# Mutational analysis of a minibinder against a CMP/dCMP-type deaminase

The binder covered a mostly helical surface of a CMP/dCMP-type deaminase domain-containing protein from unclassified Caudoviricetes. This surface combined several alanines, a leucine, an isoleucine and a tryptophan with polar and charged side chains. All structures and binding effects described here were computed, and none was measured.

Target sequence, possibly a single domain of the protein: MTEADRPSWDQVWMQMAITIAARSKCERAQIGCVIVASDQTVISSSYNGPAPSFPASGPCSNWCERARTGETDDTYSNCPACHSEANAIARADWSRTVGATAFVSGSVCINCAKLLAAAQIVRVVHIVNDGDSHRNPETVEQFLMSCGIEVNRIDSTTVQE

Starting minibinder, 71 residues: MKFSDFDVSGFSSDDRFLAYHLYLMMRRALKQNGGRPTEEQRQRMKDAAEILFDDPAVKAAHKDFVDRFFS

Computed backbone of the complex, before any changes:
């Protein structure tokens, strides 16, 4: 990376979300989330997996119907309760989420968009891949915007490994 | 108070997911305040319930649950 190509803050935080996603035990998808305050400090980070208070033991097929049955679904969850953005919110100091930005290394689903809105997140940055059309990213983005939340997509090819 | 104390039997699977995560948020908030709820926390969780759910009956059930949780 040259000085002229110095990454933006959005690229930095998205790279962190991608990096933490590698801790996911999910065999189908590894998604990460980083919630950042307006002063560029990290409020919370997590990845898809069991909820923070749930003991993370045994294979994911014990907790996630999709892992157990092999059903295809682009939401990629070890269990229904455990998207990366939901886990990041559950770990967050809620006094700090007001006015924050959430970075998600995959397409945000409608349920997690509702959680982000409820946490008073004001900006969501996510990666939407060509295969994500069935997750209705435009509808999810419209929901977020209707809540007054700024929404941006970041191209995965511009984020450093 | 446990999540199982809340009757979600009539909820859709999406609403159950959201209900569980609202419970986790409330539990986190209470733990950070040493187990002593504030009026600000209670109101904020009711506001969250208003955002999370579309069905008025589900919203009302959650606002009642918030009041019971923070009583």
């Amino acid at each position: 990376m040259t000085e002229a190509d110095r990454p933006s803050w959005d690229q930095v935080w998205m790279q962190m979300a991608i990096t933490i996603a590698a801790r996911s035990k999910c065999e189908r998808a590894q998604i990460g989330c980083v919630i950042v305050a307006s002063d560029q400090t990290v409020i919370s980070s997590s990845y898809n997996g069991p909820a923070p208070s749930f003991p993370a033991s045994g294979p994911c097929s014990n907790w996630c119907e999709r892992a157990r049955t092999g059903e295809t679904d682009d939401t990629y969850s070890n269990c229904p309760a455990c998207h990366s953005e939901a886990n990041a919110i559950a770990r967050a100091d809620w006094s700090r989420t007001v006015g924050a930005t959430a970075f998600v290394s995959g397409s945000v689903c409608i349920n997690c968009a509702k959680l982000l809105a409820a946490a008073q997140i004001v900006r969501v940055v996510h990666i939407v891949n060509d295969g994500d059309s069935h997750r209705n990213p435009e509808t999810v983005e419209q929901f977020l915007m209707s809540c007054g939340i700024e929404v941006n997509r970041i191209d995965s090819t511009t984020v450093q490994e | 108070m446990k999540f199982s104390d809340f009757d979600v039997s009539g909820f859709s699977s999406d609403d159950r997911f959201l209900a569980y995560h609202l419970y986790l948020m409330m539990r986190r908030a209470l733990k950070q305040n040493g187990g002593r709820p504030t009026e600000e926390q209670r109101q904020r969780m009711k506001d969250a319930a208003e955002i999370l759910f579309d069905d008025p009956a589900v919203k009302a059930a959650h606002k009642d649950f918030v009041d019971r949780f923070f009583s």

In the starting model, binder helix 1 ran from target N111 and L115, past A90, to D93 and W94. Binder helix 2 lay against target W94, K114, L115, A117 and A118, and binder D54, in the following loop, formed a salt bridge with target K114. Each step made one or two binder mutations in the current lead, the best design up to that point, and was compared with it.

Step 1. H21N was predicted to leave binding about the same, and the starting design remained the current lead. In helix 1, the histidine had touched target A86 and L115, whereas the smaller asparagine reached only L115. The A86 contact therefore appeared dispensable.

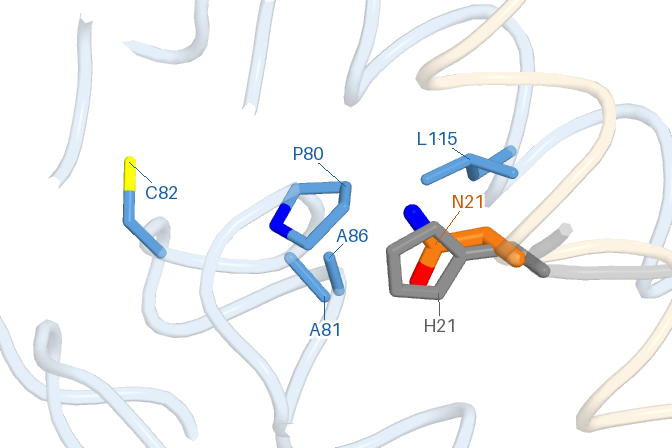
Binder H21N near target A86 and L115, with the old side chain in gray, the new one in orange and target residues in blue. The close-ups each come from a single predicted structure, whose polar contacts are dashed; the discussion ignores those that don't recur across predictions.

Step 2. D14Q was predicted to impair binding and was not kept. Both side chains at this helix 1 position rested against target N111 and hydrogen-bonded to it, so the contacts did not explain the result. The charge or shorter reach of aspartate may have mattered.

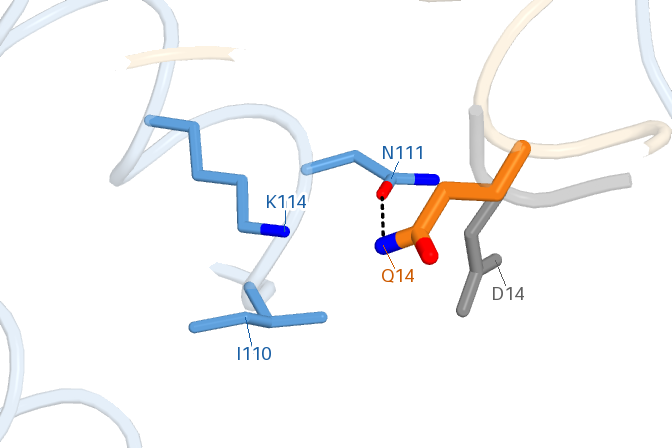
Binder D14Q beside target I110, N111 and K114.

Step 3. Together, F17R and L18V severely impaired predicted binding and were discarded. Both original helix 1 residues had contacted target N111 and L115, with binder F17 also reaching target P80 and binder L18 reaching target K114. The variant could not be placed reliably on the target. Loss of hydrophobic cover over L115 was a plausible cause, but this step did not separate the mutations.

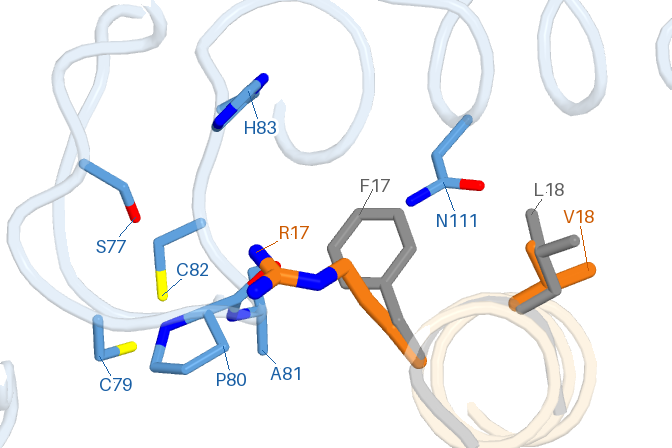
Binder F17R and L18V, laid onto the earlier design's pose, near target P80, A81 and N111.

Step 4. D14L was predicted to impair binding greatly and was dropped. No dependable bound arrangement emerged, but a leucine side chain cannot form the hydrogen bond that aspartate had made with target N111. Since glutamine had retained that bond and still fared worse than aspartate, the position seemed to favor a short, acidic hydrogen-bond acceptor.

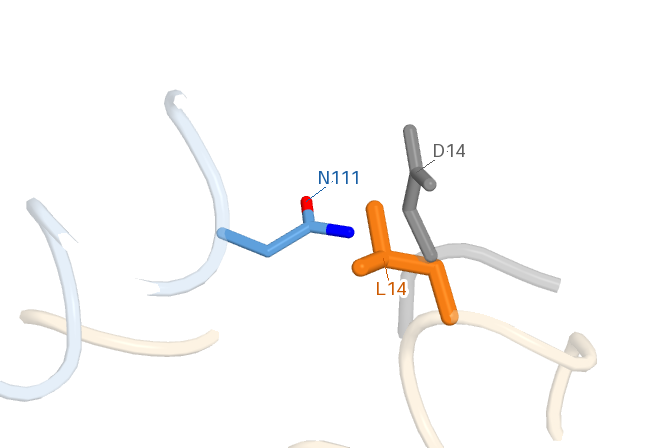
Binder D14L beside target N111.

Step 5. Combining L18F with Y20F in helix 1 impaired predicted binding, and neither was retained. Binder F18 still met target N111 and K114 but no longer L115, while position 20 lost its glancing contact with target A51. Binder F17 gained contact with target A86, and binder D14 sat less closely against target N111. The ring at position 18 may have fitted less well than leucine, although it was not tested alone.

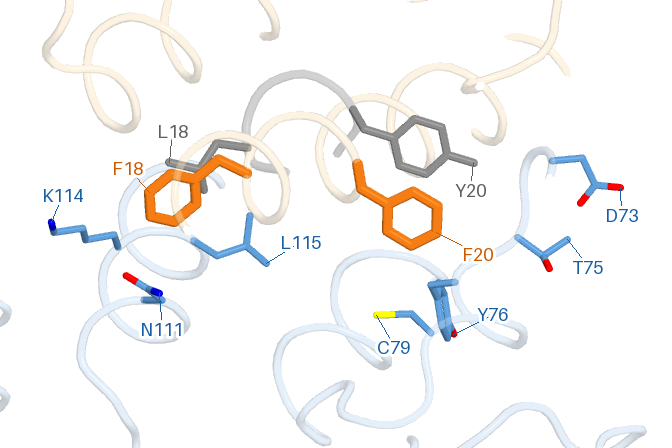
Binder L18F and Y20F with target Y76, N111, K114 and L115.

Step 6. A48F with L52Y was predicted to impair binding sharply, leaving the current lead unchanged. In helix 2, A48 had grazed target A118, and L52 had nestled against target K114, L115 and A118. The variant's placement was uncertain. Two added aromatic rings may have been too bulky for this close approach between helices.

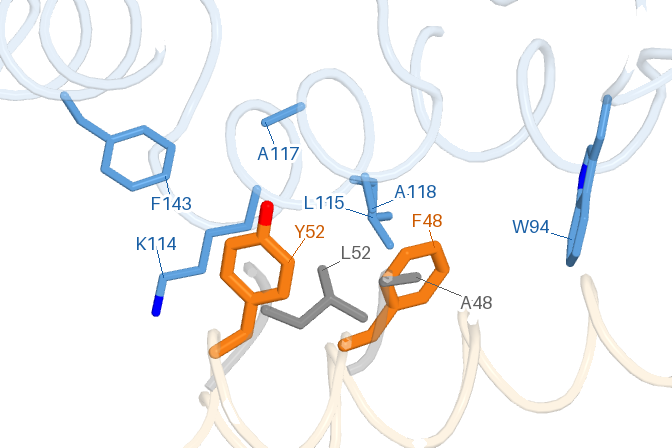
Binder A48F and L52Y facing target K114, L115, A117 and A118.

Step 7. F17R alone greatly impaired predicted binding and was rejected. Arginine kept the contact with target P80 but lost those that phenylalanine had made with N111 and L115. A flexible, charged side chain was probably a poor substitute for a ring against the target leucine. This mutation could thus have accounted for step 3, leaving the effect of L18V unknown.

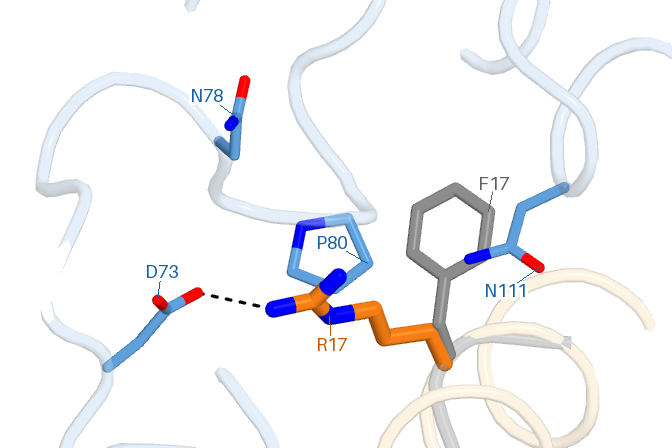
Binder F17R near target N78, P80 and N111, with the old binder laid onto the new pose.

Step 8. The helix 1 pair L24A and R28E was predicted to impair binding and was set aside. Alanine preserved the leucine's contact with target A90. Arginine had lain along target R91 and hydrogen-bonded to its backbone, whereas glutamate only touched target A92. A carboxylate cannot donate that bond, which offered one explanation, though the smaller residue at position 24 may also have contributed.

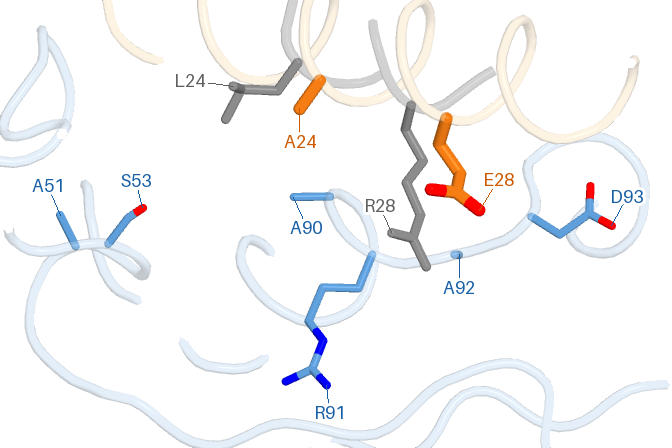
Binder L24A and R28E near target A90, R91, A92 and D93.

Step 9. Predicted binding was impaired by L24E with D54G, so neither was carried forward. Glutamate gave up the leucine's nonpolar contact with target A90 and only brushed S53 and F54, while glycine removed the loop's salt bridge to target K114. Binder R28 gained contact with target A90, and binder I51 lost target A118. Either mutation could have been responsible.

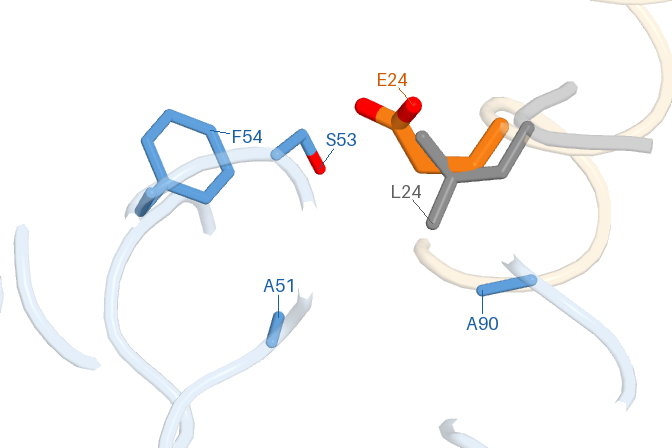
Binder L24E among target S53, F54 and A90.

Step 10. H21I with Q32E made little difference to predicted binding, and the current lead stood. In helix 1, isoleucine retained the histidine's contacts with target A86 and L115. Glutamate touched target D93, as glutamine had, and added contact with W94 and hydrogen bonds to S95 and the W94 and S95 backbone. Binder R28 gained a salt bridge to target D93 and binder M25 reached target A119, but binder L18 lost target K114. Repulsion between the new glutamate and D93 may have offset the gains.

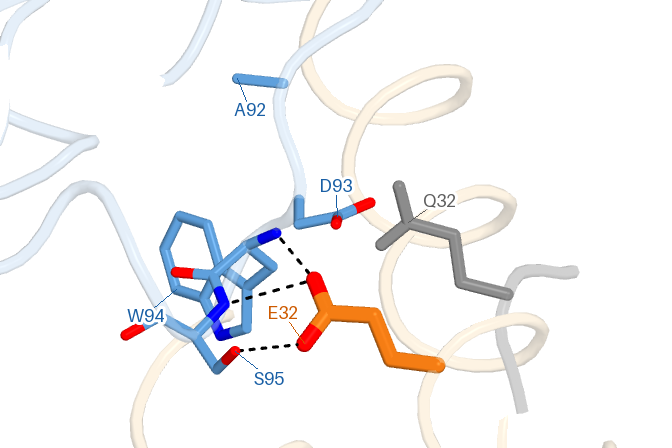
Binder Q32E beside target D93, W94 and S95.

Step 11. F17R paired with M45I was predicted to impair binding severely and was discarded. Binder M45, in helix 2, had leaned on target W94, but the variant gave no trustworthy complex from which to read new contacts. F17R alone had been similarly damaging, so little could be inferred about M45I.

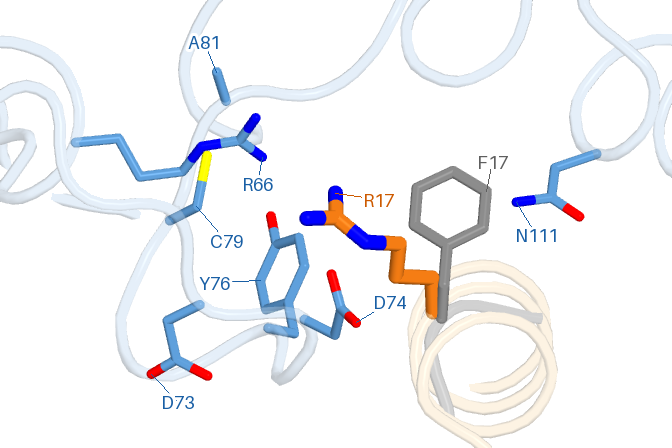
Binder F17R with target Y76, C79, A81 and N111.

Step 12. H21N with Q41M was predicted to improve binding, and this variant became the current lead. Binder N21 again kept target L115 and lost A86. In helix 2, Q41 had made no stable target contact, whereas methionine settled against target W94, which binder E40 now also touched. Because H21N alone had been neutral, the gain probably came from Q41M, whose flexible, nonpolar side chain suited the indole ring. Whether it also required N21 was not tested.

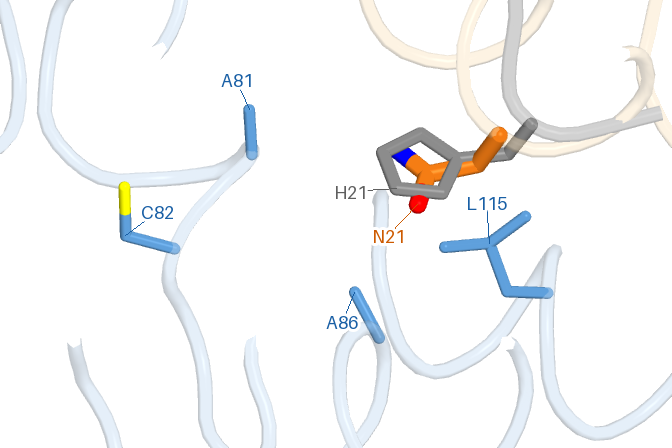
Binder H21N near target A81, C82, A86 and L115.

Step 13. F3D together with R28I strongly impaired predicted binding and was not adopted. Isoleucine touched target A90 but lacked the arginine's contact and backbone hydrogen bond with target R91. Binder position 3, in a loop, had no lasting target contact before or after, although replacing its ring with a charge could have disturbed the binder's own fold. The two effects were not separated.

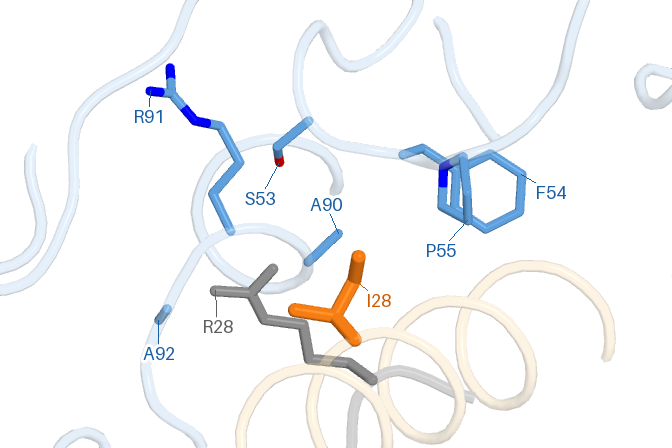
Binder R28I near target A90, R91 and A92.

Step 14. F17R with Y23R was predicted to impair binding, and the current lead was retained. Binder F17 had contacted target A81, N111 and L115 in that lead, while arginine only hydrogen-bonded to the A81 backbone. Position 23 in helix 1 stayed off the interface, and binder R44 gained contact with target Q120. The penalty was milder than in earlier F17R variants, but both the parent design and the accompanying mutation differed. The new bond apparently did not replace the ring's contacts.

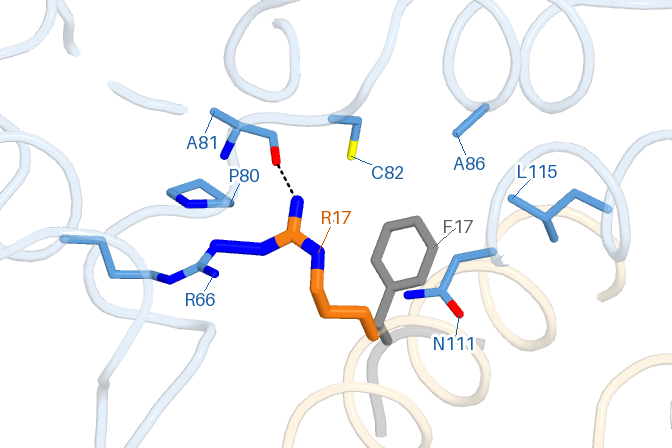
Binder F17R among target P80, A81, N111 and L115.

Step 15. H62V improved predicted binding and was carried forward into the current lead. Neither histidine nor valine at this helix 3 position made a persistent target contact, so direct contacts did not explain the gain. The binder did shift on the target, possibly because the nonpolar valine altered how its own helices fitted together.

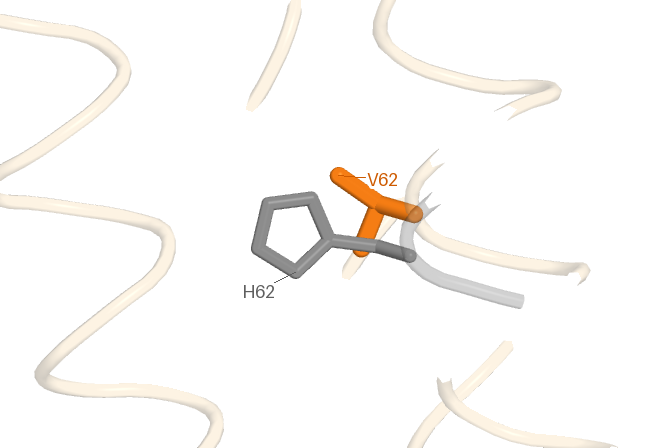
Binder H62V, with no target residue close enough to be drawn.

Step 16. R44M was predicted to impair binding and was not kept. From helix 2, arginine had rested against target W94 and hydrogen-bonded to T97 and the backbone of W94 and A119. Methionine preserved only the nonpolar contact with W94, and the binder moved on the target. The lost hydrogen bonds, which methionine could not supply, were the likely cause.

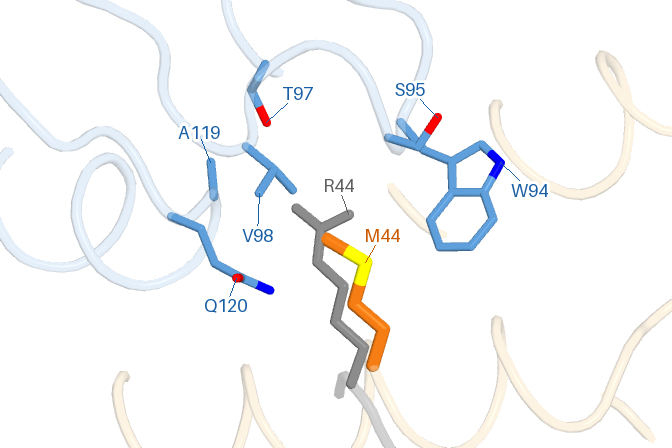
Binder R44M beside target W94, T97 and A119.

The best design overall was the lead from step 15, which carried H21N, Q41M and H62V. It was predicted to bind far better than the starting design, and its interface was modelled with confidence.

Final sequence: MKFSDFDVSGFSSDDRFLAYNLYLMMRRALKQNGGRPTEEMRQRMKDAAEILFDDPAVKAAVKDFVDRFFS

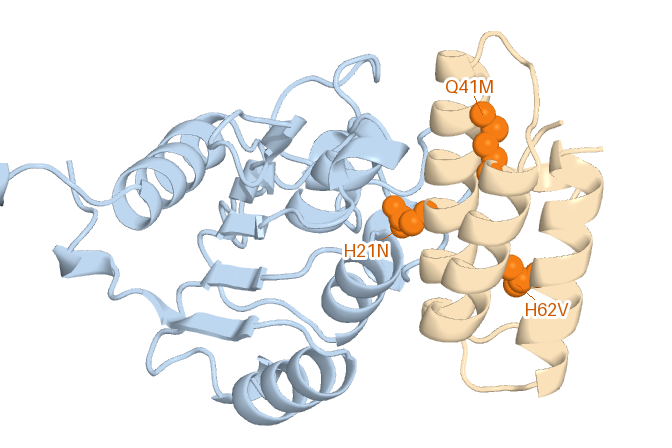
The final complex, with the target in pale blue, the binder in pale orange and the side chains changed by H21N, Q41M and H62V as orange spheres.

The predictions favored a binder that covered two nonpolar regions of the target. Around target L115 and A118, the cover came from binder F17, L18, I51 and L52, with a small alanine at position 48. The evidence was clearest for phenylalanine at position 17, since every variant with arginine there fared worse. Aromatic residues at positions 18, 48 and 52 also appeared best avoided, although they were tested only in pairs. Around target W94, the predictions favored methionine at binder position 41.

The favored polar anchors were aspartate at binder position 14, facing target N111, and arginine at position 44, bonding to target T97 and the nearby backbone. Nonpolar replacement of either was disfavored, as was glutamine at position 14. Paired mutations gave more tentative support for keeping binder R28 against the target R91 backbone, binder L24 over target A90 and binder D54 beside target K114. Position 21 tolerated asparagine and, in a pair, isoleucine. Away from the interface, the predictions preferred valine to histidine at position 62.